# Substitutions in an antibody against a small zinc finger protein

The starting design is an antibody Fv modelled against the small CPxCG-related zinc finger protein of Pseudobacteriovorax antillogorgiicola.

Target: MTCPRCQMDGKLKKRPFGEQAIAALVVWGELDQRLVDQPICEDCYEELRETLIERESEIPNAAQTVGQAS

Starting design: VH: QVQLQESGPGLVKPSETLSLTCTVSGGDLMSKLYIWGWIRQPPGKGLEWIGSIDHSGTTNYNPSLKSRVTISVDTSKNQFSLKMNSMTAADTAVYYCARLKRVGGFFSGPPRNLYVKYWGQGTLVTVSS VL: QSALTQPPSVSGAPGQRVAISCTGSSANIGAGYAVHWYQQLPRTAPKLLIYGNKFRASGVPDRFSGSQSGTSASLVITGLQPEDEADYFCQSFDDSLDALVFGTGTKVTVL

Computed backbone of the complex, before any changes:
């Protein structure tokens, strides 16, 4: 299956993030708004999760969003 | 936290081959999303992209340097390397290894919309007799 | 022979606004390639500041902003601080050179 975020082949899973985390990822240009409900590959999921952890202090209610990305 | 560390000789004689290694810690060299690169900066001057390598071993080189550059990866050591033949005084520079990243949310083919997310600390290579 | 040209230097007093231009061509910025910006403090490696024309990297204060129009881009620093004194480089991709290309660099001096 082709990942809609990275355009590479991989196994896709739907990975819900918290609402504030999604908003931050969209604002940062890390996730296209059209993809917020789409399944993505493991590499994309881990990259988005790494980014959320790295930039935790920039997310409103940051303590709520860490851990919910998984 | 991802960290990049260059290693190799600081002095190279003219016409000889430069060999540098970048050791990656705190990150996975095997990620399909990451591109690993080399960039140089002559003292007091601007930056020049040398080339890059991805997880599959696919390389892209600056055409101005391509004839004398080889970039390779050693996944067992979490390292990637630069070899540059036929060094001259004009090649004296600080050499940076780098983790490059595509702008998120959309790929546009080969490594075109890339930026440098993480820089190594740099290593000065002097080409002198 | 740079595909991206920047002014060699700009200066401002603390609290003021400075803008750094990155002038490209139809082969790079004008072809739709994004512009990224790096800050290089004295005797250090460059650090990512702005990516994708306008997105701030982690930890970068909102007084730094980037924009792109036509074949050019701009980095704006408002509320200039002494610690902003550094070299700034833009970066994109150039179809004619088939390479990632960096701007000529701009030294920002805080007066």
């Amino acid at each position: 299956m082709t990942c809609p975020r990275c355009q590479m082949d991989g196994k896709l899973k739907k990975r819900p993030f918290g609402e504030q985390a999604i908003a931050a990822l969209v604002v940062w240009g890390e996730l296209d708004q059209r993809l917020v409900d789409q399944p993505i590959c493991e590499d994309c999921y881990e990259e988005l999760r790494e980014t959320l952890i790295e930039r935790e202090s920039e997310i409103p209610n940051a303590a709520q969003t860490v851990g919910q990305a998984s | 936290q991802v960290q990049l560390q260059e290693s190799g000789p600081g002095l190279v004689k003219p016409s000889e081959t430069l060999s540098l290694t970048c050791t990656v810690s705190g990150g996975d060299l095997m990620s399909k999303l990451y591109i690993w690169g080399w960039i140089r900066q002559p003292p007091g001057k601007g930056l020049e992209w040398i080339g890059s390598i991805d997880h599959s071993g696919t390389t892209n080189y600056n055409p101005s340097l391509k004839s004398r550059v080889t970039i390779s990866v050693d996944t067992s050591k979490n390292q990637f390397s630069l070899k540059m033949n036929s060094m001259t005084a004009a090649d004296t520079a600080v050499y940076y290894c780098a983790r490059l990243k595509r702008v998120g949310g959309f790929f546009s083919g080969p490594p075109r919309n890339l930026y440098v997310k993480y820089w190594g600390q740099g290593t000065l290579v002097t080409v002198s007799s | 022979q740079s595909a991206l040209t920047q002014p060699p230097s700009v200066s401002g007093a603390p609290g003021q606004r400075v803008a750094i231009s990155c002038t490209g061509s139809s082969a790079n910025i004008g072809a739709g390639y994004a512009v990224h910006w790096y800050q290089q403090l004295p005797r250090t490696a460059p650090k990512l500041l702005i990516y994708g024309n306008k997105f701030r990297a982690s930890g970068v204060p909102d007084r730094f902003s980037g924009s792109q129009s036509g074949t050019s881009a701009s980095l704006v620093i408002t509320g200039l601080q002494p610690e902003d004194e550094a070299d700034y480089f833009c970066q994109s991709f150039d179809d004619s050179l088939d390479a990632l290309v960096f701007g000529t660099g701009t030294k920002v001096t805080v007066l």

Heavy-chain CDR-H1 lies across target C6, M8, D43 and C44, while basic CDR-H3 residues pair with target E30, E47, E50 and E54. Light-chain CDR-L2 and nearby framework meet the target around W28 and R55.

All structures and outcomes here are computed predictions, not measurements. Numbering is sequential along each chain, and each variant is compared with the parent, the best design so far.

## Heavy-chain F107→K

F107, in CDR-H3, rests against target C6. What does lysine do here?

Result: The variant ranks lower. K107 finds no steady partner, the pose shifts, and heavy-chain K32 loses target M8, D9 and D43. The ring may have steadied the starting pose.

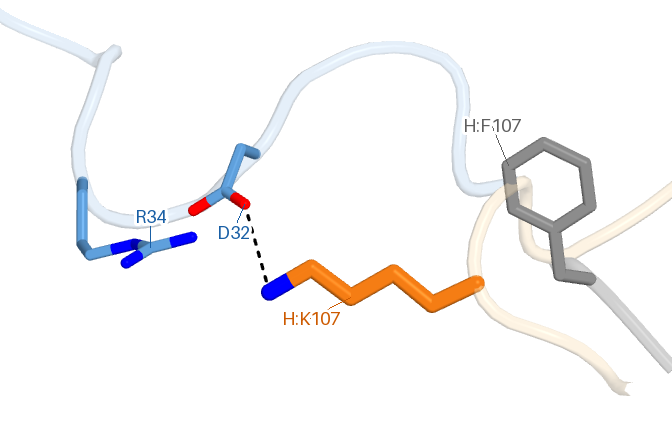
Heavy-chain F107→K, with the old side chain gray, the new one orange, and target D32 and R34 blue. These views use one predicted model apiece and draw its polar contacts as dashes; some don't hold up in repeat predictions, and the text doesn't count them.

## Heavy-chain Y118→Q

Y118, in CDR-H3, hydrogen-bonds to target E54. How does glutamine compare?

Result: The substitution is predicted to be deleterious, and no reliable pose emerges. Glutamine can donate hydrogen bonds but may lack the reach.

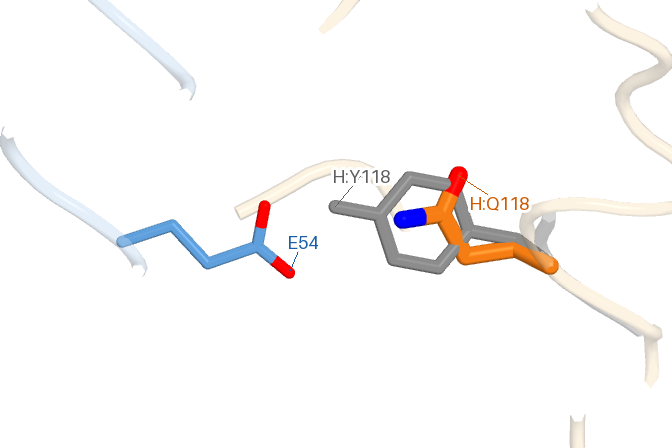
Heavy-chain Y118→Q on the parent's pose, with target E54.

## Heavy-chain L33→D + light-chain Y51→K

L33 nestles against target C6, D43, C44 and E47; framework Y51 hydrogen-bonds to target E30, R55 and the W28 backbone. What if both become charged?

Result: This variant ranks far lower and cannot be placed confidently. Aspartate probably repels target D43 and E47, though either substitution could be responsible.

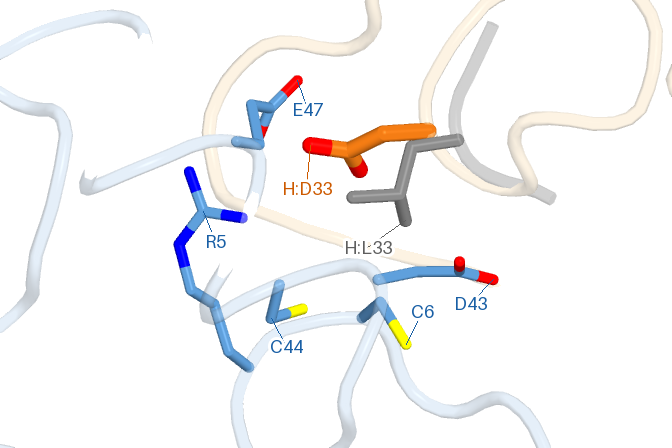
Heavy-chain L33→D on the parent's pose, with target C6, D43, C44 and E47.

## Heavy-chain K32→N

K32, in CDR-H1, lies against target M8 and D43 and hydrogen-bonds to the D9 backbone. How does asparagine fare?

Result: The modelled interface deteriorates. The pose changes, with N32 only grazing target R5. The site seems to prefer a long, positive side chain.

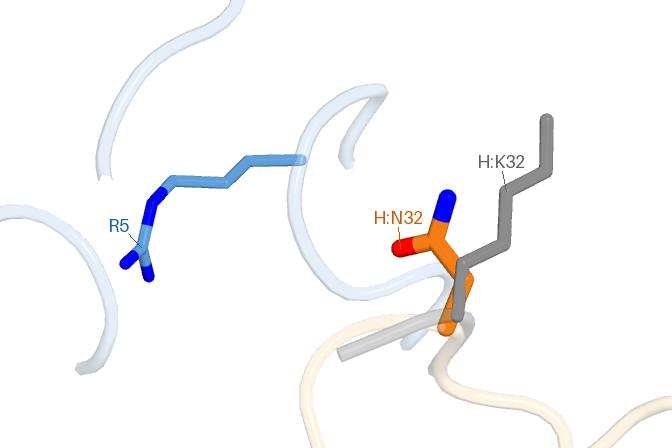
Heavy-chain K32→N in the new pose, with target R5.

## Heavy-chain K117→E + Y118→F

Both CDR-H3 residues engage target E54, K117 by salt bridge and Y118 by hydrogen bond. What follows from changing them together?

Result: The pair is expected to hurt. The pose is uncertain, but reversing the charge and removing the hydroxyl would plausibly undo both links.

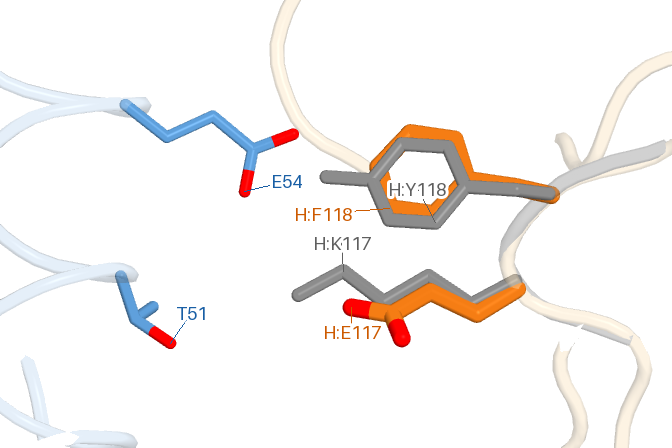
Heavy-chain K117→E + Y118→F on the parent's pose, with target T51 and E54.

## Heavy-chain K32→T + L33→Y + H55→Y + light-chain F55→L

K32 and L33 cover the patch around target D43, heavy-chain H55 has no steady contact, and light-chain F55 lies on target V27, W28 and G29. How does this combination rank?

Result: It ranks far lower, without a dependable pose. Packing may suffer on both chains, but the individual effects cannot be separated.

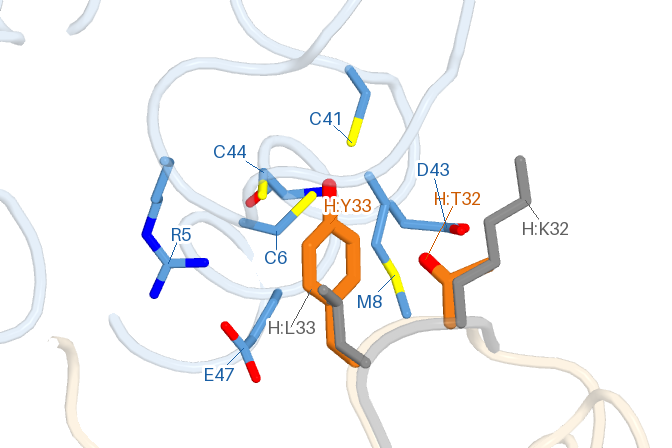
Heavy-chain K32→T + L33→Y on the parent's pose, with target C6, M8, D43 and E47.

## Heavy-chain F107→L + Y115→K

In CDR-H3, F107 contacts target C6 and Y115 brushes target E30. What do leucine and lysine bring?

Result: Together they are predicted to be harmful. K115 forms salt bridges with target E47 and E50 in a different pose, while L107 has no stable contact. The new bridges apparently do not offset the rearrangement.

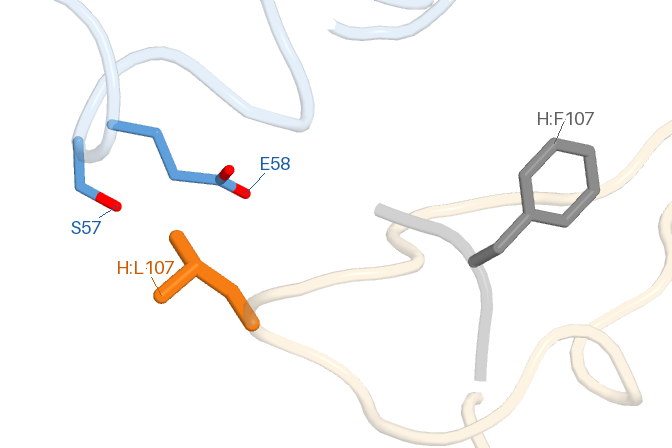
Heavy-chain F107→L in the new pose, with target S57 and E58.

## Heavy-chain G105→R

G105, in CDR-H3, lightly touches target R5 and E30. What happens with arginine?

Result: The variant ranks lower, and its placement is unresolved. Repulsion from target R5 is possible, but no contacts establish the cause.

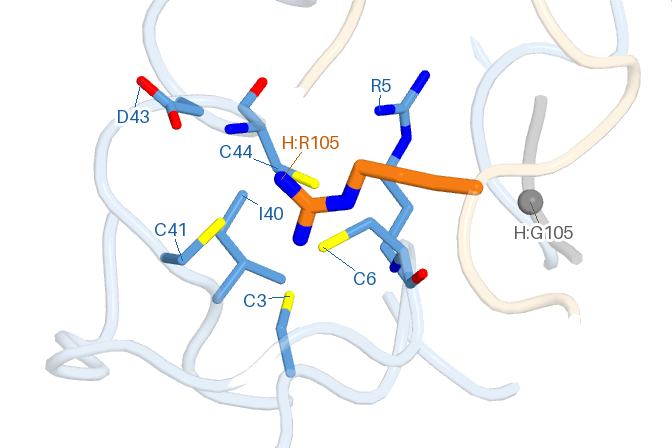
Heavy-chain G105→R on the parent's pose, with target R5, C6 and D43.

## Heavy-chain K101→Y + light-chain A57→Q

K101 bridges target E30 and E47, close to the like-charged R5; A57, in CDR-L2, skims target R55. What is the effect of replacing both?

Result: The change is predicted to be deleterious. No pose is trustworthy, though losing lysine's salt bridges is the likelier cause.

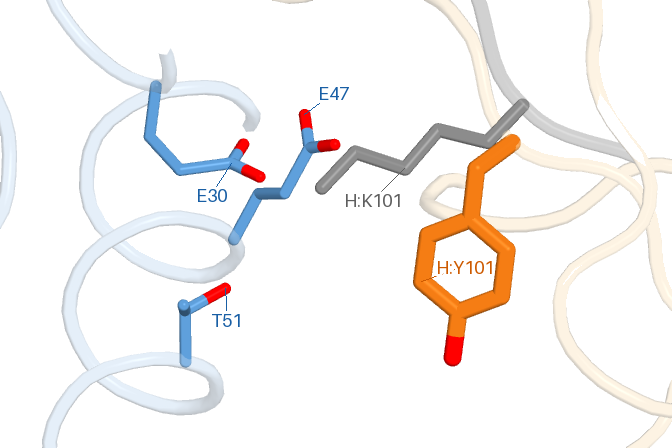
Heavy-chain K101→Y, with target E30, E47 and T51.

## Heavy-chain K32→R + G105→Y

K32 contacts target M8, D9 and D43, while G105 hardly reaches target R5 and E30. How do larger side chains fare?

Result: The modelled interface improves, and this variant becomes the parent. R32 keeps lysine's contacts and adds a salt bridge to target D43. Y105 settles against target G29 and D32, although heavy-chain F107 leaves target C6. Either gain could explain the improvement.

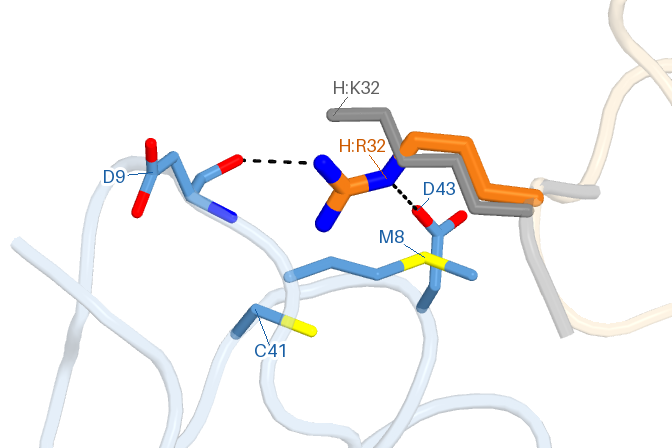
Heavy-chain K32→R, with target M8, D9 and D43.

## Heavy-chain S31→K + L33→Y + Y105→R + light-chain A57→Q

S31 grazes target D43, and A57 grazes target R55. L33 covers target C6, D43, C44 and E47, and Y105 meets target G29 and D32. What is the net effect?

Result: The set is predicted to be neutral, so the parent stays. Y33 lies on target D43, E46 and E47, away from the cysteines; the other new residues make only glancing contact. Light-chain S58 gains a hydrogen bond to target E58, while heavy-chain R32 loses its bond to target D9. Gains and losses may cancel.

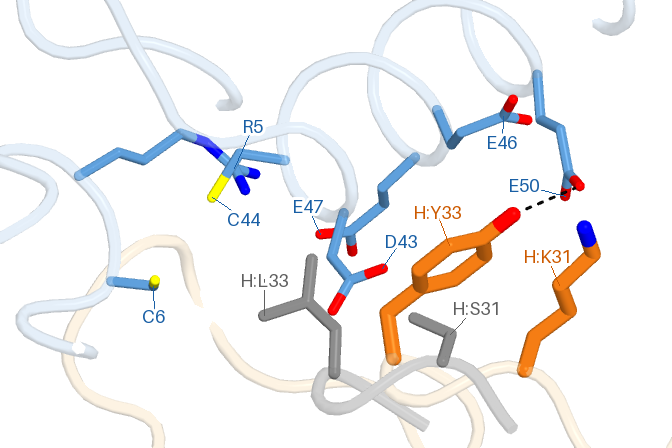
Heavy-chain S31→K + L33→Y, with target D43, E46 and E47.

## Heavy-chain R32→L + Y115→D

R32 engages target M8, D9 and D43; Y115 just reaches target E30. What does a more negative surface do?

Result: The pair is predicted to be strongly deleterious, with no convincing pose. Leucine cannot form arginine's salt bridge, and aspartate may repel the target's acids.

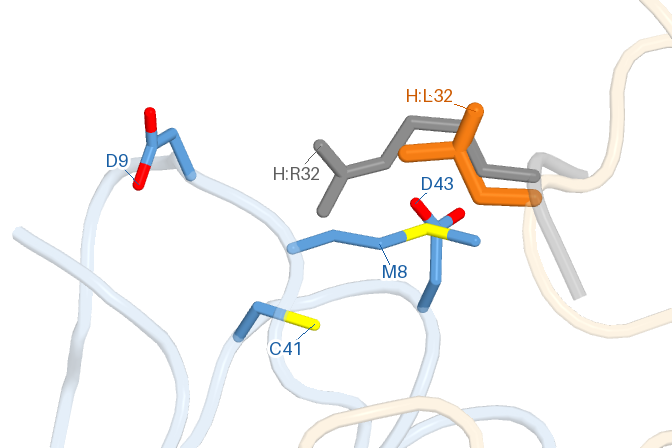
Heavy-chain R32→L on the parent's pose, with target M8, D9 and D43.

## Heavy-chain Y118→S

Y118 hydrogen-bonds to target E54. How does a smaller hydroxyl-bearing residue compare?

Result: Serine is expected to hurt. It makes no lasting contact, and heavy-chain R99 and K117 lose their bridges to target E50 and E54. With the glutamine and phenylalanine variants, this suggests that reach and hydroxyl both matter.

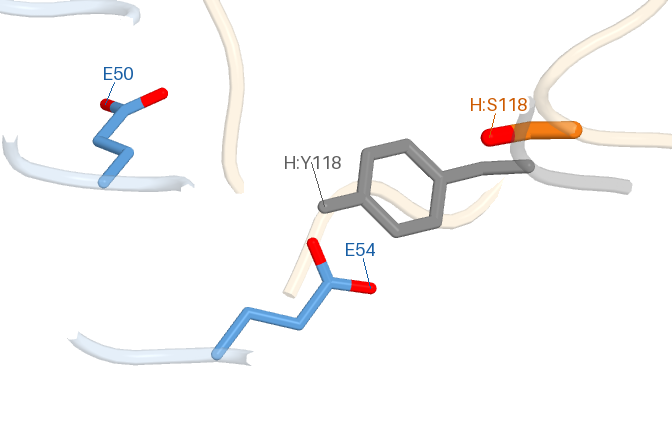
Heavy-chain Y118→S, with target E50 and E54.

## Heavy-chain F106→L + F107→W + light-chain Y51→E + F55→M

F106 rests on target Q7, which F107 only brushes. Y51 hydrogen-bonds to target W28 and R55, and F55 covers target V27 through G29. Where does this variant land?

Result: It ranks lower. L106 keeps target Q7, and W107 gains target C6 and M8. However, E51 disengages, M55 scarcely meets target W28, and heavy-chain K101 loses target E30. These losses probably outweigh the gains.

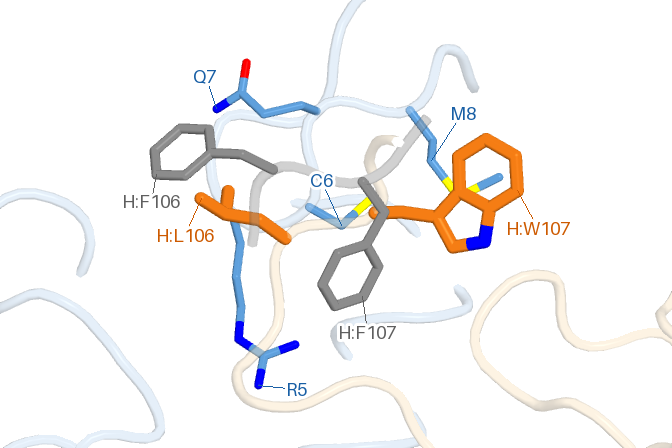
Heavy-chain F106→L + F107→W in the new pose, with target C6, Q7 and M8.

## Heavy-chain G104→Y

G104, in CDR-H3, has no steady target contact. What does adding a ring do?

Result: Tyrosine is predicted to be beneficial and is carried forward. It lies against target R5 and C6 and hydrogen-bonds to E47, although heavy-chain Y105 releases target D32. The ring likely fills space that glycine leaves empty.

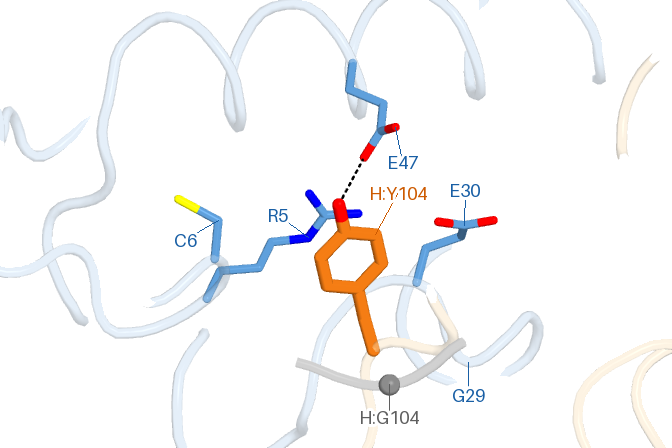
Heavy-chain G104→Y, with target R5, C6 and E47.

## Heavy-chain L33→K + F106→E

L33 now touches target C6, M8, D43, C44 and E47, and F106 leans on target D32. What if charges replace these hydrophobic residues?

Result: The modelled interface deteriorates. K33 retains most of the packing but approaches positive target R5, E106 has no partner, and heavy-chain R102 loses its bond to the target C6 backbone. Repulsion at either site may contribute.

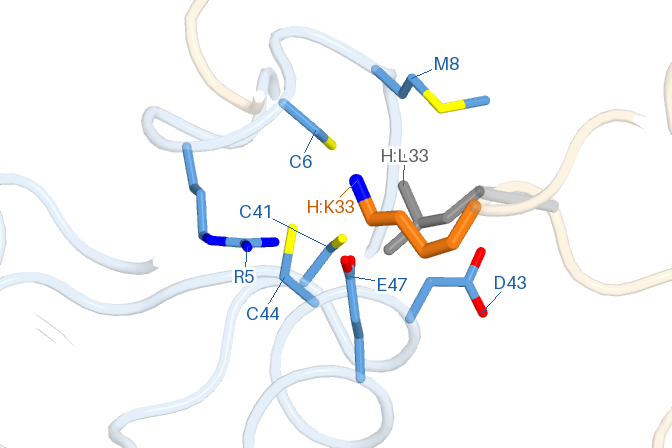
Heavy-chain L33→K, with target R5, C6, D43 and E47.

## Heavy-chain S31→R + F106→D + F107→I + S108→N

S31 skims target D43 and F106 contacts target D32; F107 and S108 have no steady partners. How does this set fare?

Result: The variant ranks higher and becomes the parent. R31 forms a salt bridge with target E50, and D106 with target R34 despite the nearby acid D32. I107 fits against target D32, R34 and L35, while N108 merely brushes R34. Heavy-chain Y104, Y105 and I107 gain backbone hydrogen bonds, suggesting a better-seated loop, though no single substitution can be credited.

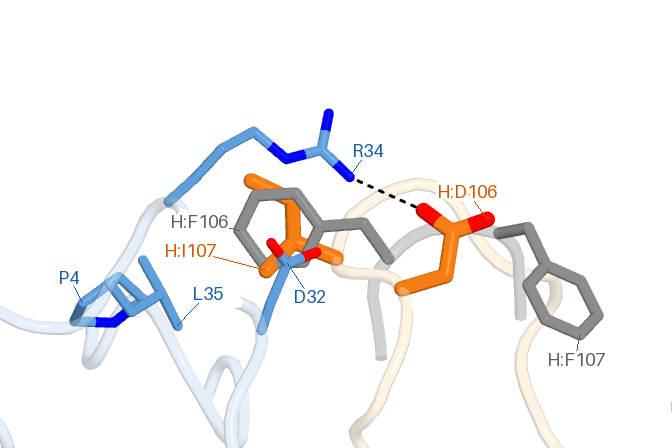
Heavy-chain F106→D + F107→I in the new pose, with target D32, R34 and L35.

## Heavy-chain T58→S

T58, in CDR-H2, makes no persistent target contact. What does removing its methyl group do?

Result: The substitution is predicted to be harmless but brings no gain, so the parent stays. Serine also lacks a partner, which probably explains this.

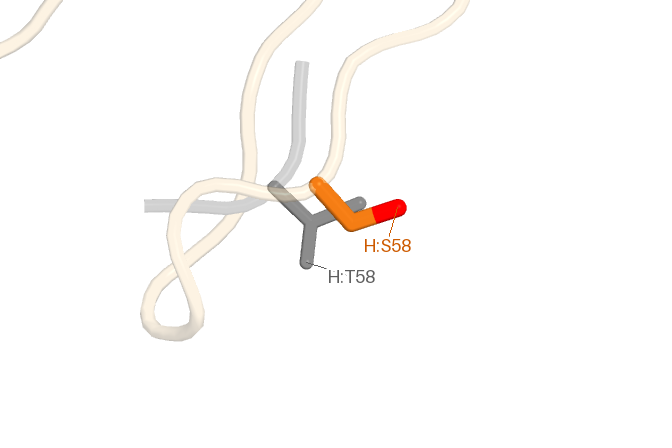
Heavy-chain T58→S, with no target residue close enough to draw.

## The final design and what the predictions favor

The best design carries heavy-chain S31→R + K32→R + G104→Y + G105→Y + F106→D + F107→I + S108→N. It ranks far higher than the start, with a confidently predicted interface.

Final design: VH: QVQLQESGPGLVKPSETLSLTCTVSGGDLMRRLYIWGWIRQPPGKGLEWIGSIDHSGTTNYNPSLKSRVTISVDTSKNQFSLKMNSMTAADTAVYYCARLKRVYYDINGPPRNLYVKYWGQGTLVTVSS VL: QSALTQPPSVSGAPGQRVAISCTGSSANIGAGYAVHWYQQLPRTAPKLLIYGNKFRASGVPDRFSGSQSGTSASLVITGLQPEDEADYFCQSFDDSLDALVFGTGTKVTVL

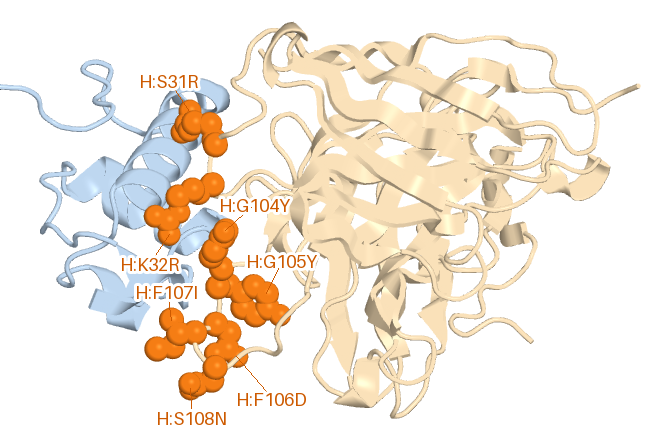
The final complex, with the target pale blue, the binder pale orange, and side chains that differ from the start as orange spheres.

The predictions favor long, basic side chains facing the target's acids: heavy-chain R31, R32, R99, K101 and K117 pair with target E50, D43, E47, E30 and E54, respectively. Heavy-chain Y34 and Y118 add hydrogen bonds to target E50 and E54.

Around target R5 and C6, they favor uncharged packing from heavy-chain L33 and Y104. Further along CDR-H3, aromatic Y105 meets target G29, acidic D106 pairs with target R34, and hydrophobic I107 reaches target L35. Light-chain Y51 and F55 keep aromatic rings against target W28.

The predictions disfavor variants that remove the positive charge at heavy-chain 32, 101 or 117, replace heavy-chain Y118, or put a charge at heavy-chain 33 or light-chain 51, though several of these lessons rest on combined substitutions. Added positive charge appears useful only where it meets an acid without displacing the rest of the interface.